# Substitutions in a minibinder against an ankyrin repeat domain-containing protein

The target is an ankyrin repeat domain-containing protein.

Target sequence: MDKIQFAKRIRESVKSGQLDTLRDLLGKNPEMLSYVTPFGTWLHVAAAYGNLEIIEYLIHSGIDIHAKCGSFSTNALERAATKGHLHIAEYFIKHQVEMDTSEPDRNPLFAAIYSGHFEIVKLLIMNGIDITIKYSGNNMKEMDAYMFAVERGEMEIAEYVKRKLNENIYS

Starting binder sequence: MSKAEELVKRYEELAKQDDGNPELDRLLFEMAASLEDADPFGAYMALLSIKDDDGENSKKKREKLLKKIEKVIAWEKN

The two are predicted to dock like this:
Amino acid sequence: MDKIQFAKRIRESVKSGQLDTLRDLLGKNPEMLSYVTPFGTWLHVAAAYGNLEIIEYLIHSGIDIHAKCGSFSTNALERAATKGHLHIAEYFIKHQVEMDTSEPDRNPLFAAIYSGHFEIVKLLIMNGIDITIKYSGNNMKEMDAYMFAVERGEMEIAEYVKRKLNENIYS
Amino acid sequence: MSKAEELVKRYEELAKQDDGNPELDRLLFEMAASLEDADPFGAYMALLSIKDDDGENSKKKREKLLKKIEKVIAWEKN
């Protein structure tokens, strides 16, 4: 069986939360733990599907919790934020996975806003993510998290972010 | 041929004719939206952050998105 077919079976076990199947597949070919898919590392895939047992298994098997992957060098916290998996985002923050604000495409706060995941927005802000960062490009000018939430139509998130920005100024 | 394959082919044809064509960015945004399981957020934000004053960096960001789409297509076809 070639590596892609084997990787597809691993991905299906991660998507479906089949930990016993995943253990068997990786036990048969431990080198596949470091395999990178078009969807990211197995940690990125697991973060996107929200099964904490699988994430813990992958980390205890030696996958780097801080791994960055893909064209935009994102970590698995961004995937959990995009997909709305609050308990996974909490786990990553507890284990000090970086809240990377260096580029807009890496920023887990913007990822949570993009998908409208208000509880993850609160989690990130309460854990000290820099909400003052502004990004510019051809299609955005001095865009901060407040302006992005407004653009996305996430008005409850926008109001929360605005309030936190005002507190930041006075604290 | 999948929707993603159609978008890539259309993009490549336009880029060959006119690599400054504004329709190219519309095609890239459509491709980013097709990335459901492969970080559509990251692709979306990368496209928003492209800057005119760094043509090589802009080309690299576009090329990275295309390569990502092609890898997803190849994965699905295997």

All structures and effects described here come from computation, and none has been measured experimentally.

## D39Q

The D39Q mutant is predicted to bind more weakly than the starting design, which serves as the current lead. Binder D39 sits in a loop, where it forms a salt bridge with target R79 despite lying near the like-charged E78. Glutamine hydrogen bonds to R79 and reaches target F72, but has no charge to sustain the bridge. The ion pair appears to be worth more than relief from the nearby repulsion.

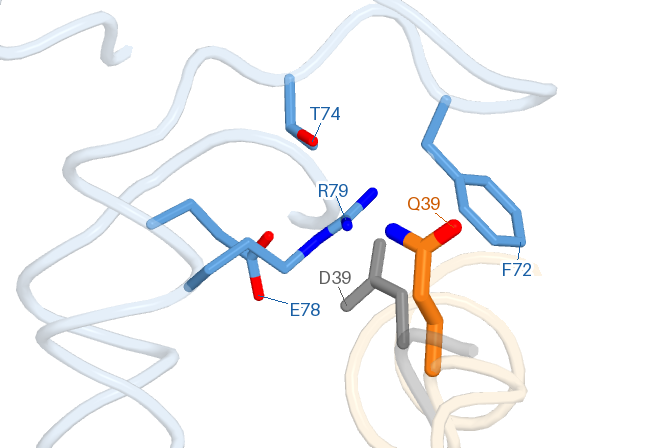
D39Q is shown with target F72, T74, E78 and R79, with the old side chain in gray, the new one in orange and target residues in blue. Only one of the repeated predictions is pictured each time, with dashes for its possible hydrogen bonds; the text counts only contacts that most of the models share.

## D39H

The D39H variant shows poorer predicted binding than the current lead. Histidine rests against target F72 and R79 and hydrogen bonds to both E78 and R79, yet the salt bridge is again absent. Both replacements at this position suggest that hydrogen bonds do not make up for a negative charge beside the arginine.

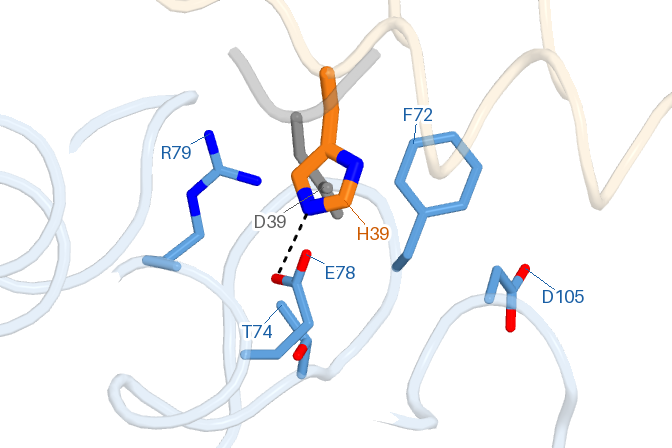
D39H is shown with target F72, E78, R79 and D105.

## M45Y

Modelled binding after M45Y is worse than that of the current lead. Binder M45, in helix 3, fills a largely nonpolar site formed by target P104, D105, F110, M140 and F148. Tyrosine keeps no stable contact with the target, and the bridge from binder D39 to target R79 also disappears. A rigid ring probably fits this site less readily than the flexible methionine.

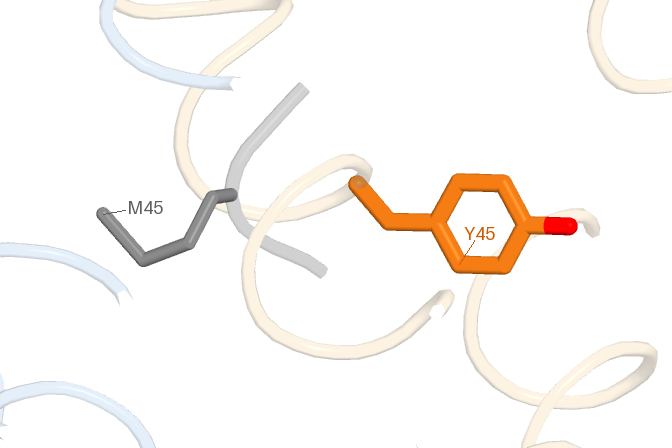
M45Y is shown with the old binder overlaid on the new pose and no target residue near enough to draw.

## D37L

With D37L, predicted binding weakens sharply. The binder's loop residue D37 forms salt bridges with target R11 and K83, hydrogen bonds to Y49 and lies against F39. Leucine is similar in shape but can neither pair with a charge nor accept a hydrogen bond, and it makes no lasting contact. This basic patch of the target seems to call for a carboxylate.

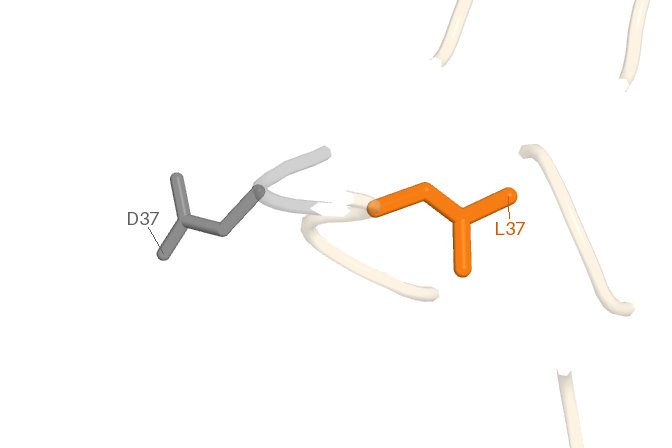
D37L is shown with the old binder superposed on the new pose, where no target residue is close enough to appear.

## E76I

If the binder takes on E76I, its engagement with the target is expected to be impaired. Binder E76, in helix 4, only grazes target K8. Isoleucine adds a backbone hydrogen bond to K8 and a contact with target F39, while binder K71 loses target P38 and binder K64 loses its hydrogen bond to target S71. The local gains do not explain the decline, though removing an acid near target K8 and R11 may contribute.

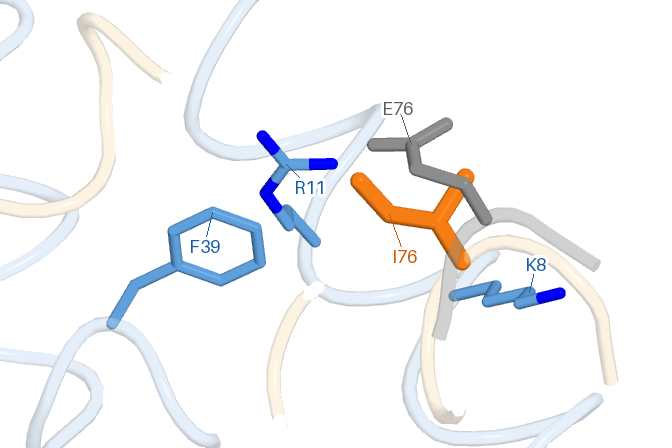
E76I is shown with target K8, R11 and F39.

## M45W

In the model, M45W seems to hurt binding. Unlike tyrosine, tryptophan retains the methionine's partners, target P104, D105, F110, M140 and F148. However, binder A38, D39 and A46 lose packing against target F39, R79 and D105, respectively. The bulky ring may be accommodated at the expense of its neighbors, which would agree with the poor showing of the other aromatic residue here.

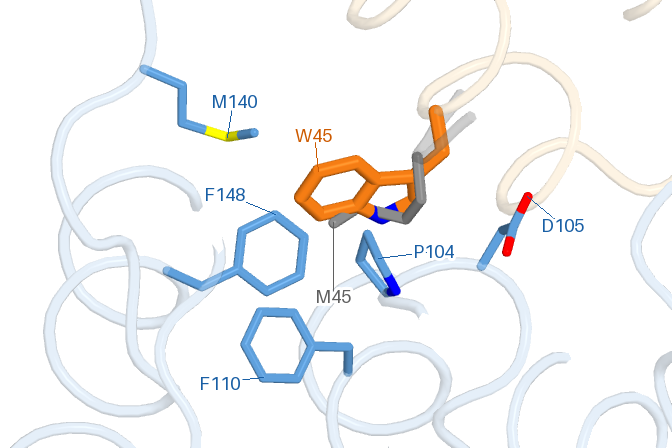
M45W is shown with target P104, D105, F110, M140 and F148.

## W75D

The W75D mutant is predicted to bind far more weakly than the current lead. Binder W75, in helix 4, spreads its indole ring across target A7, K8, R11, T37, P38 and F39. Aspartate preserves only the backbone hydrogen bond to K8. Although the surroundings are basic, no salt bridge forms, suggesting that this site rewards a broad packing surface more than a complementary charge.

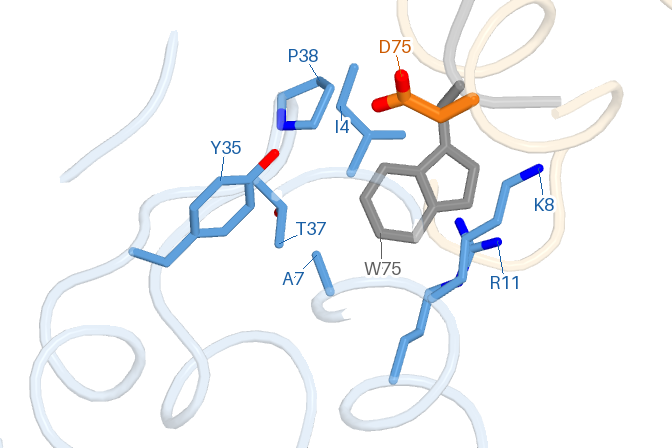
W75D is shown with target I4, A7, K8, R11, Y35, T37 and P38.

## W75M

The W75M variant also shows much poorer computed binding. Methionine reaches target R11 and T37 but leaves A7, K8, P38 and F39, and the backbone hydrogen bond is lost. Hydrophobicity alone therefore seems insufficient, since a slender chain cannot cover the area that the flat indole does.

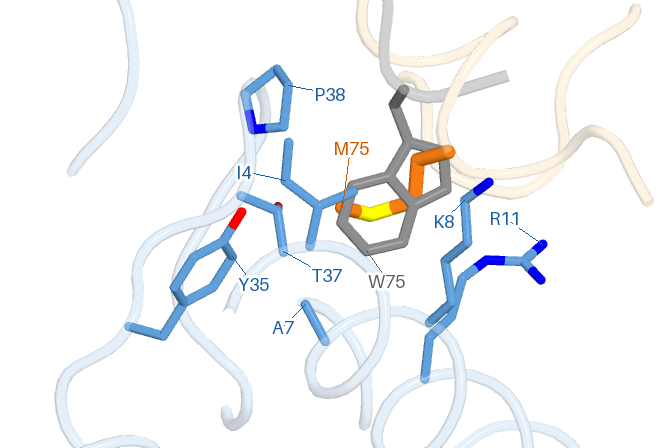
W75M is shown with target I4, A7, K8, R11, Y35, T37 and P38.

## A43R

Predicted binding after A43R is far worse than that of the current lead. Binder A43, in helix 3, makes only marginal contact with target F72. Arginine lies more fully against that ring and little else changes, so the contacts do not account for so large a penalty. A long, charged side chain may be difficult to house where alanine sat.

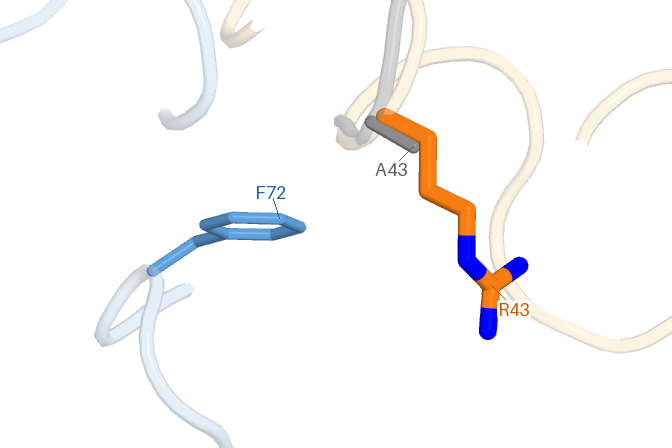
A43R is shown with target F72.

## L48M

With L48M, predicted binding improves, and this mutant becomes the current lead. Binder position 48, in helix 3, faces a target loop. Leucine and methionine both lie against target N139 and M140 and share a main-chain hydrogen bond with N139. The unchanged contacts leave the gain unexplained, although an unbranched side chain may settle more comfortably against the loop.

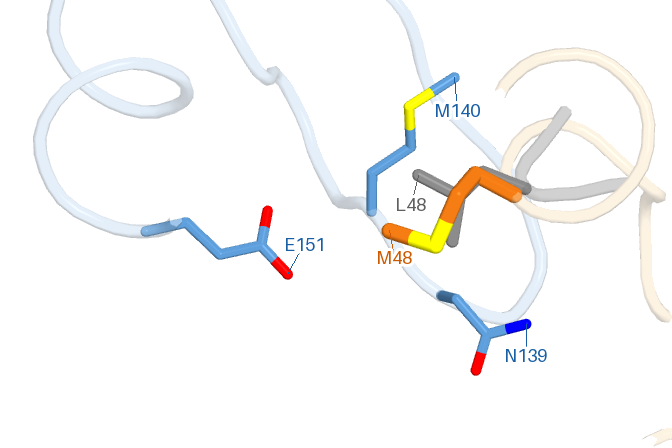
L48M is shown with target N139, M140 and E151.

## N78Q

If the current lead takes on N78Q, its engagement with the target is predicted to suffer. At the binder's C-terminus, either amide touches target I4, and backbone hydrogen bonds to Q5 and K8 persist. Nearby, binder E76 gains a salt bridge with target R11, while binder W75 loses target T37. These mixed changes give no clear cause for the decline.

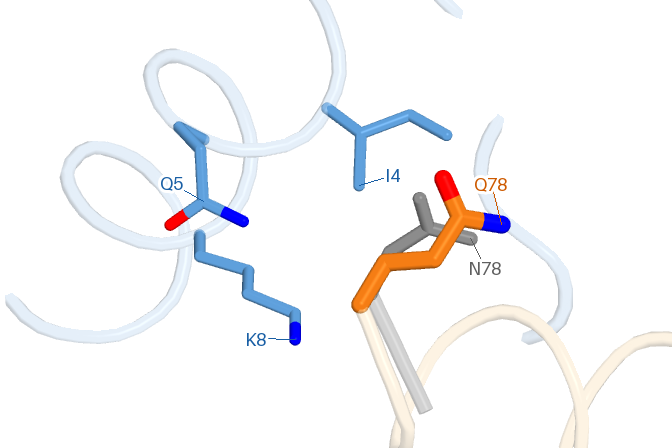
N78Q is shown with target I4, Q5 and K8.

## M45N and M48H

Together, M45N and M48H seem to hurt modelled binding severely. Asparagine at binder position 45 hydrogen bonds to target D105 but gives up P104, F110, M140 and F148. Histidine at position 48 merely brushes target N139 and M140 and loses the main-chain hydrogen bond. Stripping nonpolar contact from this face of helix 3 is a plausible cause, but the penalty cannot be divided between the substitutions.

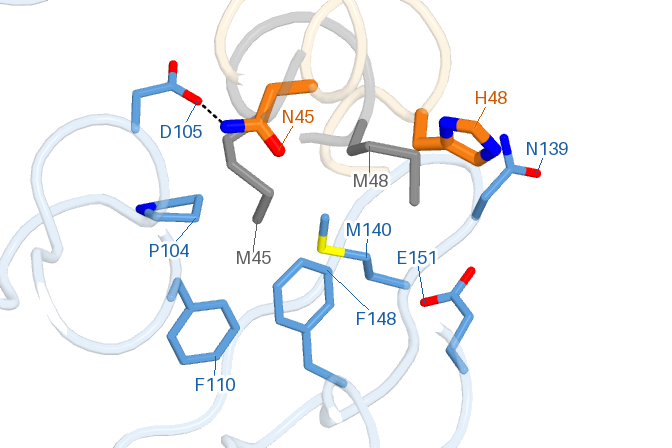
M45N and M48H are shown with target P104, D105, F110, N139, M140, F148 and E151.

## K51R and N78Q

The mutant combining K51R and N78Q is predicted to bind about as strongly as the current lead, which is retained. Lysine and arginine at binder position 51, in helix 3, both just skim target S136, G137 and N138. Binder Q78 keeps target I4 and the backbone hydrogen bond to K8, but loses the one to Q5. Since N78Q alone fares worse, K51R may offset it, though no contact shows how.

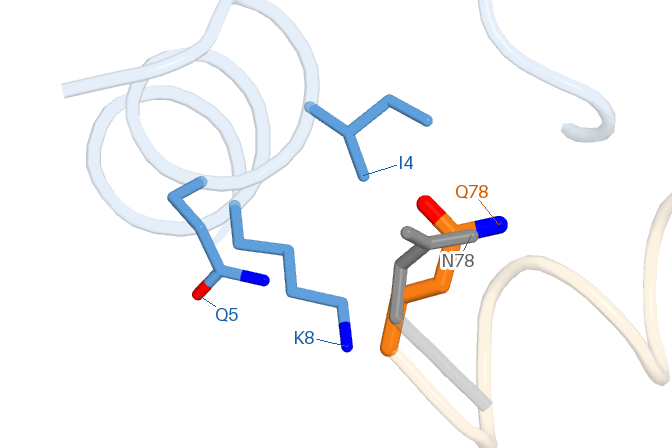
N78Q is shown in the double mutant with target I4, Q5 and K8.

## A38F and S58A

The variant carrying A38F and S58A shows better predicted binding and becomes the current lead, with L48M retained. In the binder's loop, A38 touches target F39, whereas phenylalanine reaches target S71 and F72, offering an aromatic partner to the latter. Binder position 58, in helix 4, has no persistent target contact as either serine or alanine, though alanine generally favors helices.

Elsewhere, binder E36 gains a salt bridge with target K15 and binder P40 meets target T82, while binder M45 loses target F110 and M140. The new ring is the more visible explanation for the gain, but neither substitution is tested alone.

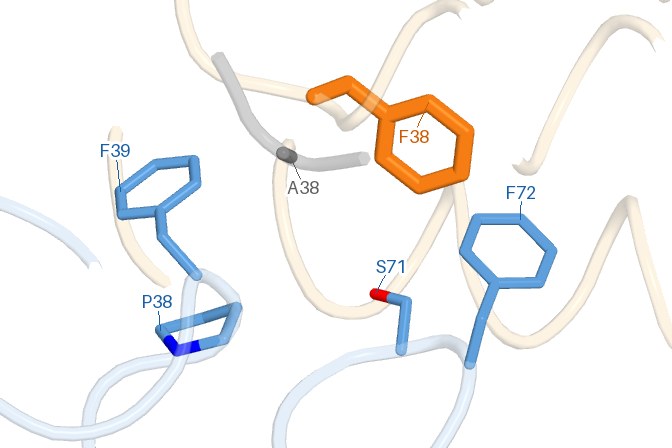
A38F is shown with target P38, F39, S71 and F72.

## M48K

Computed binding after M48K is on par with that of the current lead, so methionine stays. In this background, binder M48 rests against target M143. Lysine keeps that contact, presumably through its aliphatic stem, and adds a salt bridge with target E151. The cost of desolvating the charges may cancel the benefit of pairing them.

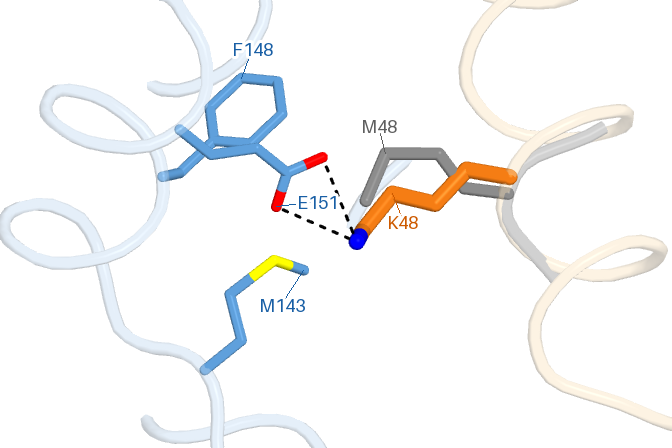
M48K is shown with target M143, F148 and E151.

## P40W

With P40W, predicted binding weakens. Binder P40, at the start of helix 3, contacts target T82 and Y114, and the much larger tryptophan finds no additional partner. Binder M45 regains target F110 and M140, but binder Y44 loses target R152 and binder M48 loses target M143. The ring may shift the helix, or proline's rigidity may help to shape its beginning.

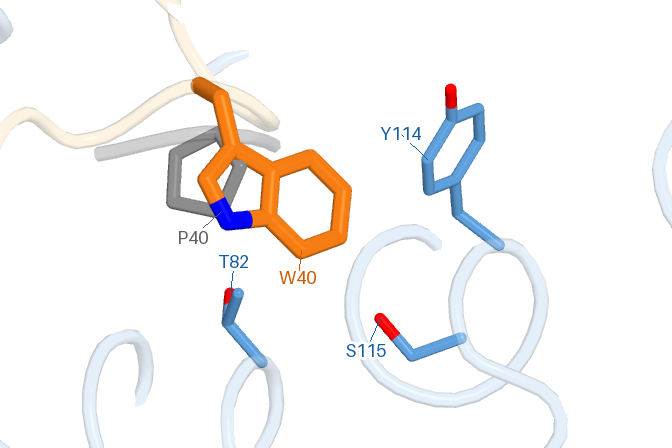
P40W is shown with target T82, Y114 and S115.

## D37E and F41S

If the binder takes on D37E and F41S, its engagement with the target is expected to be greatly impaired. Binder E37 keeps the salt bridge with target R11 and the contact with F39, but loses the aspartate's links to K15 and Y49. Binder F41, in helix 3, nestles among target E78, T82, D105, F110, A111 and Y114, of which serine reaches only Y114. Both an emptied pocket and a disturbed polar network could contribute, and their effects cannot be separated.

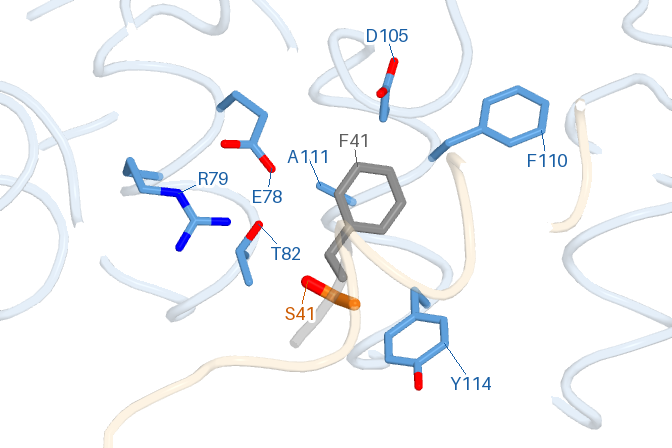
F41S is shown with target E78, R79, T82, D105, F110, A111 and Y114.

## N57Q

In the model, N57Q seems not to matter for binding, and the current lead is kept. Neither asparagine nor glutamine at this position in binder helix 4 makes sustained contact with the target, consistent with a conservative change outside the interface.

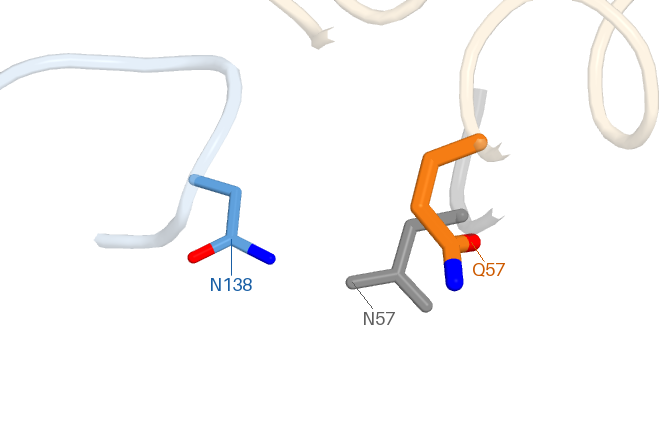
N57Q is shown with target N138.

## The final design and the target's preferences

The best design overall carries A38F, L48M and S58A. Its interface is modelled with confidence, and it is predicted to bind better than the starting design.

Final binder sequence: MSKAEELVKRYEELAKQDDGNPELDRLLFEMAASLEDFDPFGAYMALMSIKDDDGENAKKKREKLLKKIEKVIAWEKN

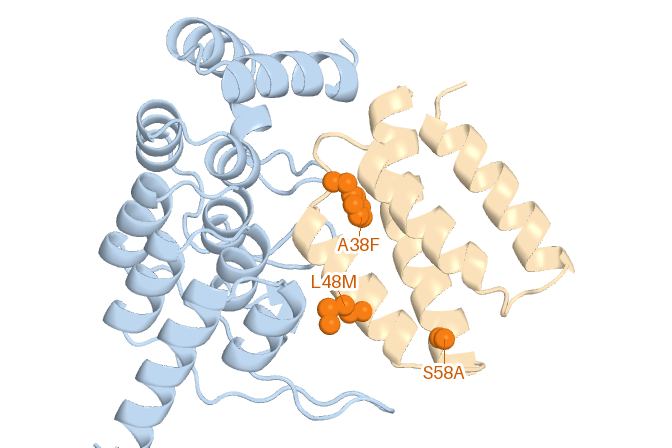
The final complex is shown with the target in pale blue, the binder in pale orange and the side chains that differ from the start as orange spheres.

The predictions favor acidic residues in the binder's loop, with D37 facing target R11, K15 and Y49, and D39 facing target R79. Between them, binder F38 offers a ring to target F72, although its benefit is seen only together with S58A. In helix 4, they favor the broad indole of binder W75 over the target surface around K8, R11, P38 and F39.

Along helix 3, the modelled interface rests on binder F41 in the pocket by target F110 and Y114, and on the flexible, nonpolar M45 near target P104 and F148. Binder position 48 does best with a long, unbranched side chain, methionine surpassing leucine and lysine later matching methionine. The compact binder residues P40 and A43 are preferred to the larger ones tried.

The changes to avoid, according to these predictions, are removing the charge at binder position 37 or 39, shrinking W75, placing an aromatic ring at 45 and, probably, putting small polar residues at 41 or 45. Replacing E76 with isoleucine, or lengthening N78 on its own, is also disfavored. Added contacts are no guarantee of better predicted binding, especially when they replace a salt bridge or unsettle neighboring residues.